# Editing a minibinder against an Apiospora WSC domain-containing protein

The target is a WSC domain-containing protein from Apiospora, possibly just one domain of it.

Target sequence: MFKSQALIALAAIGSATLAFAAERSIGCFPSPDVQGFVDQGPNVFQSVGLCHSECETAGFPAFALNGTSCGCAQLDNVPGAEHEVDAAHCDTPCPGFASEKCGGKGGFVSVYTI

Starting minibinder: QYTFEDPQKLVEVLESMAKDPKLRKYAEATMIDLRYRVEKYPNDPSAYVRPMAEALLAADKEIGINNPEQKAALEALAAQ

This is the structural model for those sequences.
């Protein structure tokens, strides 16, 4: 009888861990395939966290990163999976948070949804 | 006992930097990212305090942290 309540409590703990709705990586894309993103201007401390926060505040559900650049977009502008390239192409460390990737040299862009 | 440096020391340095008009925009951008990190890593400040302090120090040549107290505080945070 109390087993159901214990399972609910475990699920609630897991849900609290997921309460932070982290962005979801869509992948790495050649820059020509990433169109319709609204430029937020360069930032010397660019990171996934900064770009996520800026685009969420601006009311956009998607964002993209290349070096110091951040762009925000509607979901309709997220590139289709047929354009995705290997994640190794997006190997530029984010200047504001070096363990994150901010696109790649040679015109590659990291794309996320919120 | 030893604990990880909490984010309060980083907040204090950023608030001090924000009082300088030349550094304000950098401090404000870093505070936005810090709020995100606190939400993402609610029980693990070591996941973000050191990397964020390191990023600020790496940019010093570009942004000009000329205040020795601010620089020393960032160096202490990055050394953890």
């Amino acid at each position: 009888m109390f087993k159901s309540q214990a399972l609910i409590a475990l699920a609630a703990i897991g849900s609290a861990t997921l309460a932070f709705a982290a962005e979801r990586s869509i992948g790495c894309f050649p820059s020509p395939d990433v169109q319709g993103f609204v430029d937020q201007g360069p930032n010397v401390f660019q990171s996934v966290g900064l770009c996520h926060s800026e685009c969420e505040t601006a009311g956009f559900p998607a964002f993209a990163l290349n070096g110091t650049s951040c762009g925000c977009a509607q979901l309709d502008n997220v590139p289709g999976a047929e354009h995705e390239v290997d994640a190794a192409h997006c190997d530029t460390p984010c200047p504001g948070f070096a363990s994150e990737k901010c696109g790649g040299k040679g015109g590659f862009v990291s794309v996320y949804t919120i | 006992q030893y604990t990880f440096e909490d984010p309060q020391k980083l907040v204090e340095v950023l608030e001090s930097m924000a009082k300088d008009p030349k550094l304000r925009k950098y401090a404000e951008a870093t505070m936005i990212d810090l709020r995100y990190r606190v939400e993402k890593y609610p029980n693990d400040p070591s996941a973000y305090v050191r990397p964020m302090a390191e990023a600020l120090l790496a940019a010093d040549k570009e942004i000009g942290i000329n205040n020795p107290e601010q620089k020393a505080a960032l160096e202490a945070l990055a050394a953890q």

All structures and outcomes here are computed predictions, untested by experiment.

## 1. F4K and E39R

The F4K and E39R edits are predicted to boost affinity. Binder position 4, in helix 1, makes no stable target contact either way, while position 39, in helix 2, keeps packing against target F20. Arginine may suit the nearby target E56 better than glutamate does, but neither edit is tested alone. This becomes the working design.

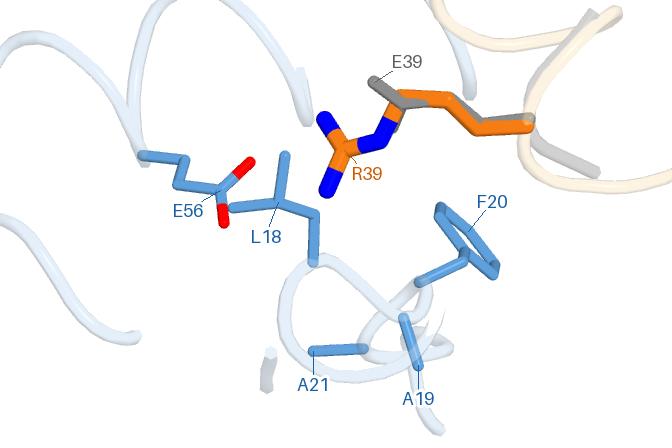
E39R near target F20 and E56, with the old side chain gray, the new one orange and target residues blue. Only one of the repeated predictions is pictured each time, with dashes for its possible hydrogen bonds; only those that persist from model to model count as bonds in the text.

## 2. L56V and E62Y

According to the prediction, L56V with E62Y makes the binder much worse at holding the target. In helix 3, valine still reaches target F45 but may cover the ring less fully than leucine. Tyrosine loses the contact E62 makes with target V44. Both edits are dropped.

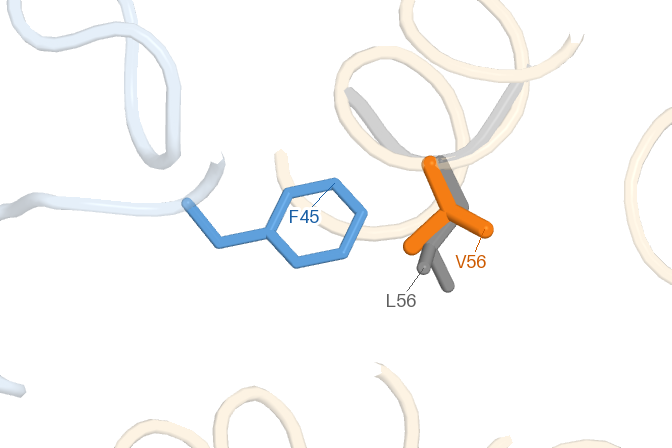
L56V beside target F45, with the old binder overlaid on the new pose.

## 3. P51Y and A55V

Predicted affinity for the P51Y/A55V variant goes down sharply, and no reliable pose emerges. In the working design, these small helix 3 residues lie against target F97 and G96, respectively. Larger side chains may not fit there, and neither is kept.

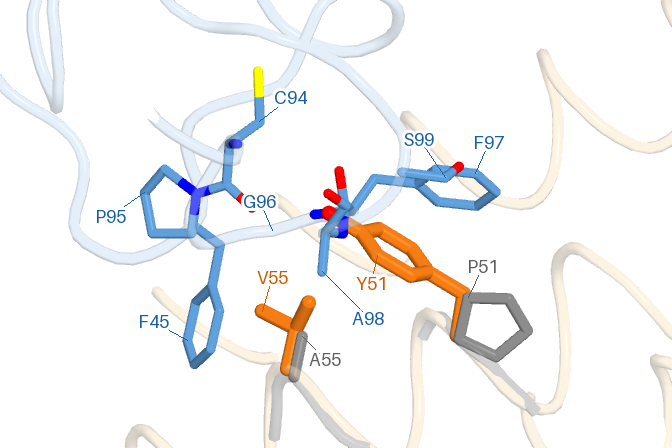
P51Y and A55V near target G96 and F97, overlaid on the earlier pose.

## 4. R37E and I63K

With R37E and I63K, the modelled complex seems far more loosely bound. Binder R37, in helix 2, hydrogen-bonds to target S47 and forms a salt bridge with target E100. Glutamate loses both and puts like charges together, a plausible penalty. Binder K63 still touches target F45, but the pose shifts and binder Y26 leaves target V44 and F45. The pair is discarded.

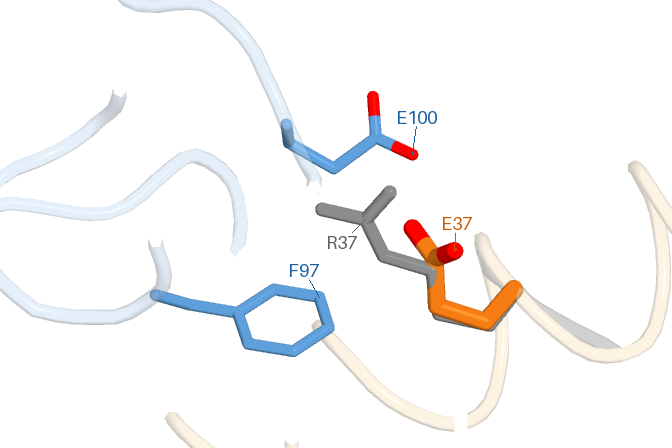
R37E by target F97 and E100, with the old binder overlaid on the new pose.

## 5. L56K and A59V

For the L56K/A59V variant, computed affinity declines steeply. Both original helix 3 residues rest on target F45. V59 stays in contact, but K56 does not, perhaps because its charge suits this nonpolar patch poorly. The hydrogen bond from binder R37 to target S47 also disappears. The working design stands.

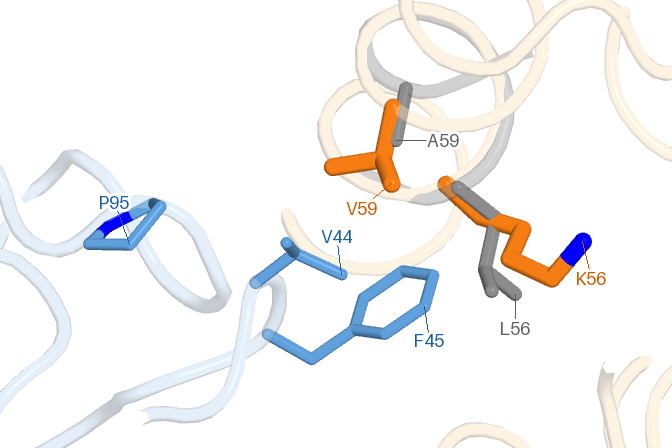
L56K and A59V around target V44, F45 and P95.

## 6. I32S and A55F

The I32S and A55F edits are predicted to compromise affinity severely. In helix 2, serine trades isoleucine's packing on target L50 for a backbone-mediated hydrogen bond with target S53. Phenylalanine extends position 55's reach to target F45 and P95, yet binder Y36 and P51 lose target F20 and F97, respectively. The ring may wedge the surfaces apart. Neither edit stays.

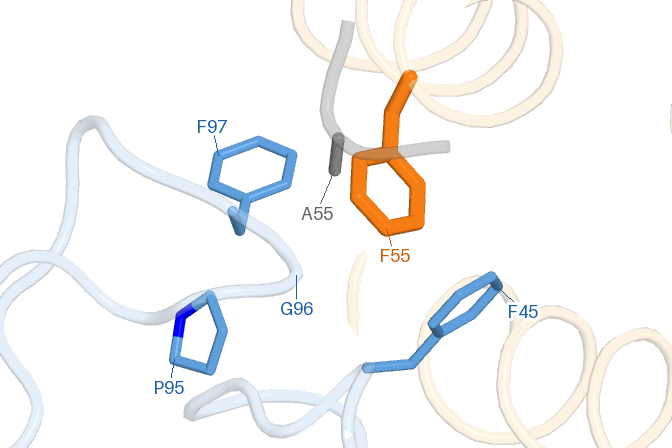
A55F among target F45, P95, G96 and F97.

## 7. T30W, Y36Q, R39V and K40R

According to the prediction, T30W, Y36Q, R39V and K40R together make the binder far worse at holding the target, leaving its placement uncertain. In the working design, binder T30 only grazes target F45, while Y36, R39 and K40 surround target F20. Binder Y36 also packs on target G49 and H52 and hydrogen-bonds to target E23. Losing that ring is a plausible cause, though any of these helix 2 edits could contribute. All are dropped.

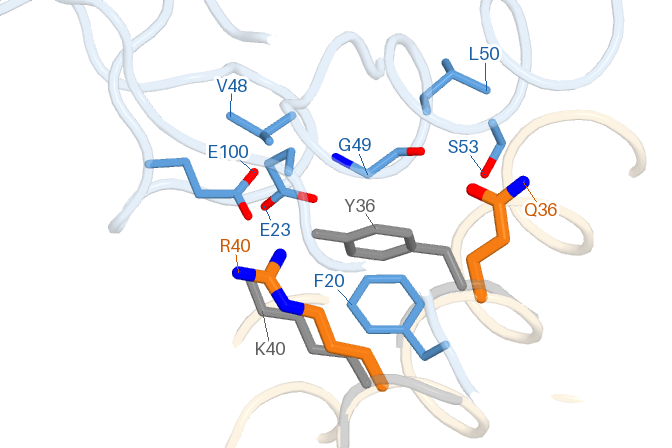
Y36Q and K40R near target F20, E23 and G49, overlaid on the earlier pose.

## 8. P51T and A55V

Predicted affinity for the P51T/A55V variant goes down a long way. Threonine retains the contact with target F97, and valine touches target F45 as well as G96. However, helix 2 loses contacts with target F20, S47 and L50, suggesting that these branched side chains disturb the binder's seating. The working design is unchanged.

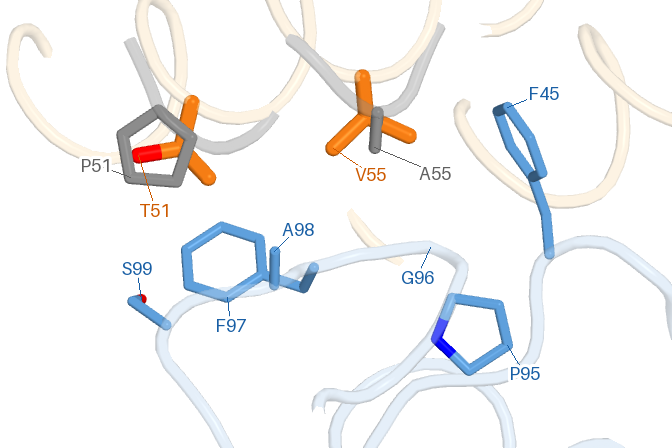
P51T and A55V against target F45, G96 and F97.

## 9. R37Y and A55V

With R37Y and A55V, the predicted complex seems much more loosely bound. Tyrosine keeps target F97 and hydrogen-bonds to target E100 and the G49 backbone, but gives up arginine's salt bridge and its bond to target S47. Binder K40 now pairs with target E100. Valine again touches target F45 and G96, and is suspect because every design carrying it fares badly, though always alongside another edit. Both are set aside.

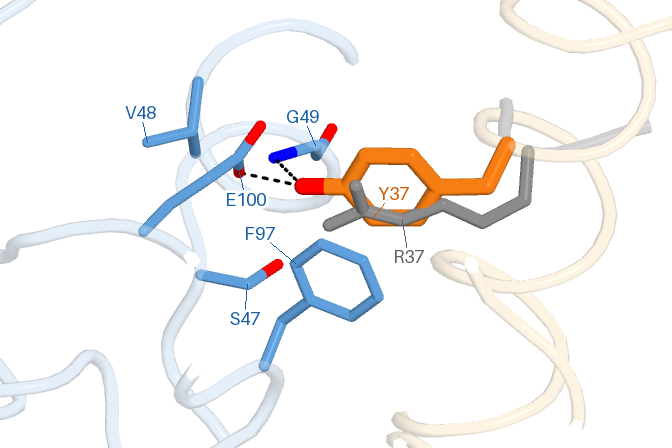
R37Y near target S47, G49, F97 and E100.

## 10. T30M, A58S, I63L and N66L

For the T30M/A58S/I63L/N66L variant, predicted affinity improves. Methionine packs against target F45, which threonine only brushes, and binder position 63 moves from target F45 to V44. Binder positions 58, in helix 3, and 66, in a loop, make no lasting contact before or after. Better nonpolar coverage may explain the gain, but no edit is isolated. All four enter the working design.

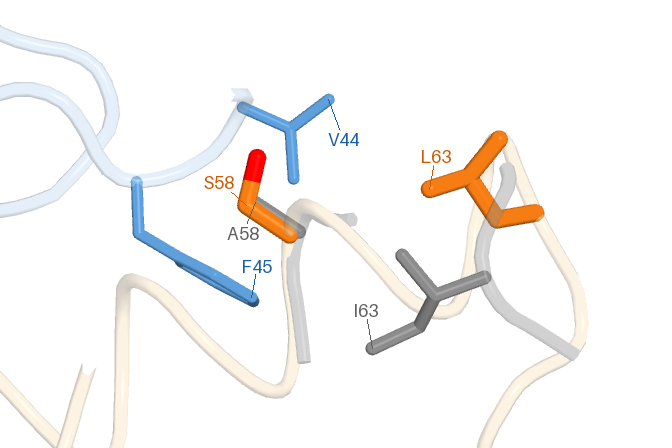
I63L and A58S with target V44 and F45.

## 11. K40V and A59K

The K40V and A59K edits are predicted to compromise affinity. Short, uncharged valine loses lysine's packing on target F20 and its salt bridge with target E23, and binder Y36 also leaves that ring. Binder K59 touches target V44 and F45 but brings charge to a nonpolar patch. Either edit could be costly, and neither is kept.

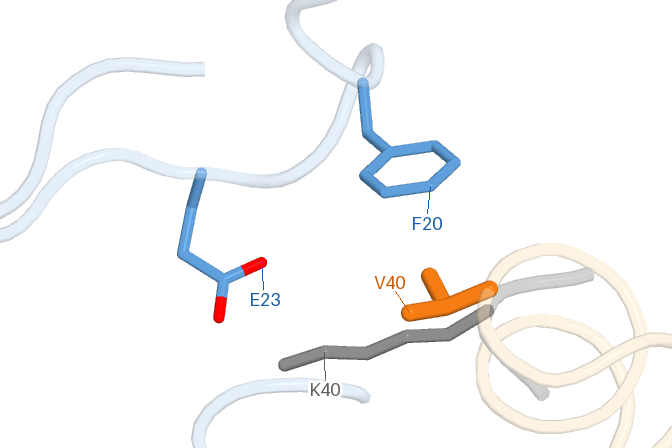
K40V beside target F20 and E23.

## 12. I32K and A53V

According to the prediction, I32K with A53V makes the binder no better or worse, roughly, at holding the target. Lysine preserves the packing on target L50, presumably through its hydrocarbon stem, and also reaches target S53 and E54. Binder position 53, in helix 3, has no stable contact either way. The edits are not carried forward.

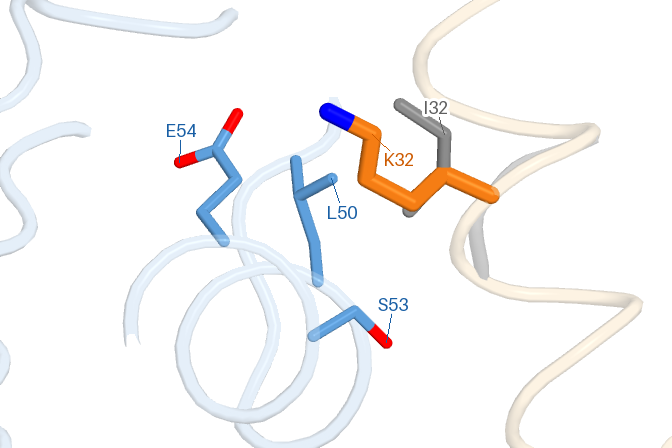
I32K alongside target L50, S53 and E54.

## 13. Y36N and R39M

Predicted affinity for the Y36N/R39M variant goes down drastically, with no dependable pose. Asparagine is too short to copy tyrosine's span across target F20, E23, G49 and H52. Methionine cannot form the salt bridge that binder R39 now makes with target E56. As in design 7, both positions change together, so their effects cannot be separated. The working design stands.

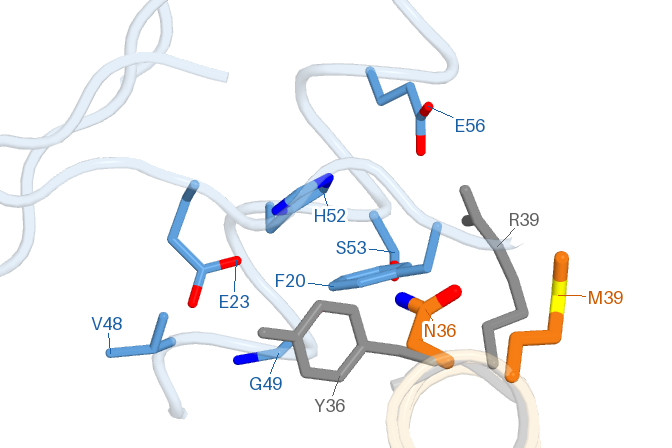
Y36N and R39M near target F20, E23, H52 and E56, overlaid on the earlier pose.

## 14. R37Q and K40N

With R37Q and K40N, the modelled complex seems more loosely bound. Glutamine still packs on target F97, but asparagine loses steady contact, and the salt bridges to target E100 and E23 vanish. The pose shifts, taking binder Y36 and R39 off target F20. The positive charges may help anchor helix 2, and both stay in the working design.

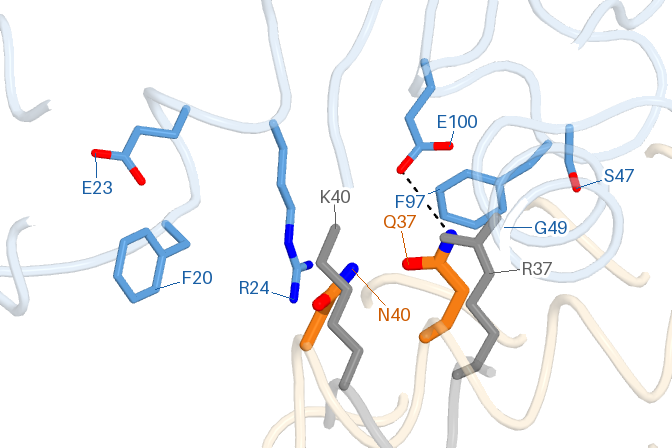
R37Q and K40N near target F20, E23, F97 and E100.

## 15. M30F, I32L, A47K and L56N

For the M30F/I32L/A47K/L56N variant, computed affinity declines sharply. Binder F30 retains target F45, L32 retains target L50 and adds S53, and loop position 47 still only skims target F97. Polar N56 loses target F45, a plausible but unisolated cause. The binder also shifts, and its Y36 and K40 leave target F20. None of the edits is kept.

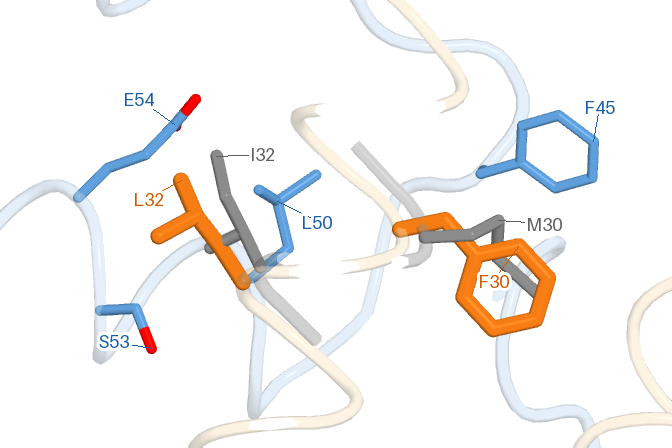
M30F and I32L near target F45, L50 and S53.

## 16. P7R and L23K

The P7R and L23K edits are predicted to boost affinity. Neither binder position, in helix 1 and helix 2 respectively, makes stable target contact before or after. Binder loop residue I65 gains packing on target F45, but the contacts do not show why. Both edits join the working design.

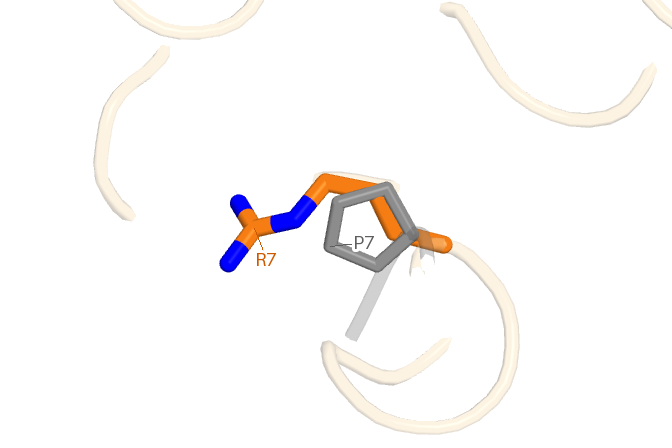
P7R, with the old binder overlaid on the new pose and no target residue close enough to draw.

## What the target wants from a binder

Design 16 is the best overall, with a confidently modelled interface and far better predicted binding than the start. It carries F4K, P7R, L23K, T30M, E39R, A58S, I63L and N66L.

Final sequence: QYTKEDRQKLVEVLESMAKDPKKRKYAEAMMIDLRYRVRKYPNDPSAYVRPMAEALLSADKELGILNPEQKAALEALAAQ

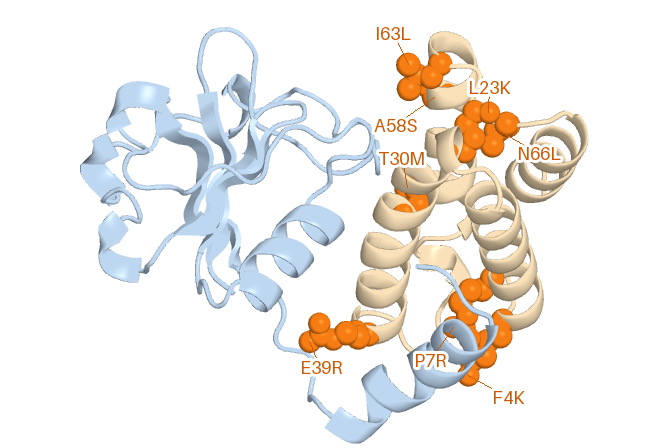
The final complex, with the target pale blue, the binder pale orange and side chains changed from the start as orange spheres.

The predictions favor nonpolar coverage of the target's exposed rings. Binder Y26, M30, A55, L56, A59 and I65 gather around target F45, with L63 on neighboring V44, while binder Y48, P51 and M52 cover target F97. Leucine appears best at binder position 56, and small residues at 51, 55 and 59.

On helix 2, they favor tyrosine at position 36 and long, positive side chains at 37, 39 and 40, which pair with target E100, E56 and E23, respectively, while packing on target F97 or F20. Binder D33 hydrogen-bonds to target S47. Binder position 32 seems more forgiving, with either isoleucine or lysine covering target L50.

The models argue against extra bulk near target G96, an acid facing target E100, shorter or polar replacements for binder L56, and removing binder Y36 or the salt bridges. Since every design combines edits, these preferences remain inferences.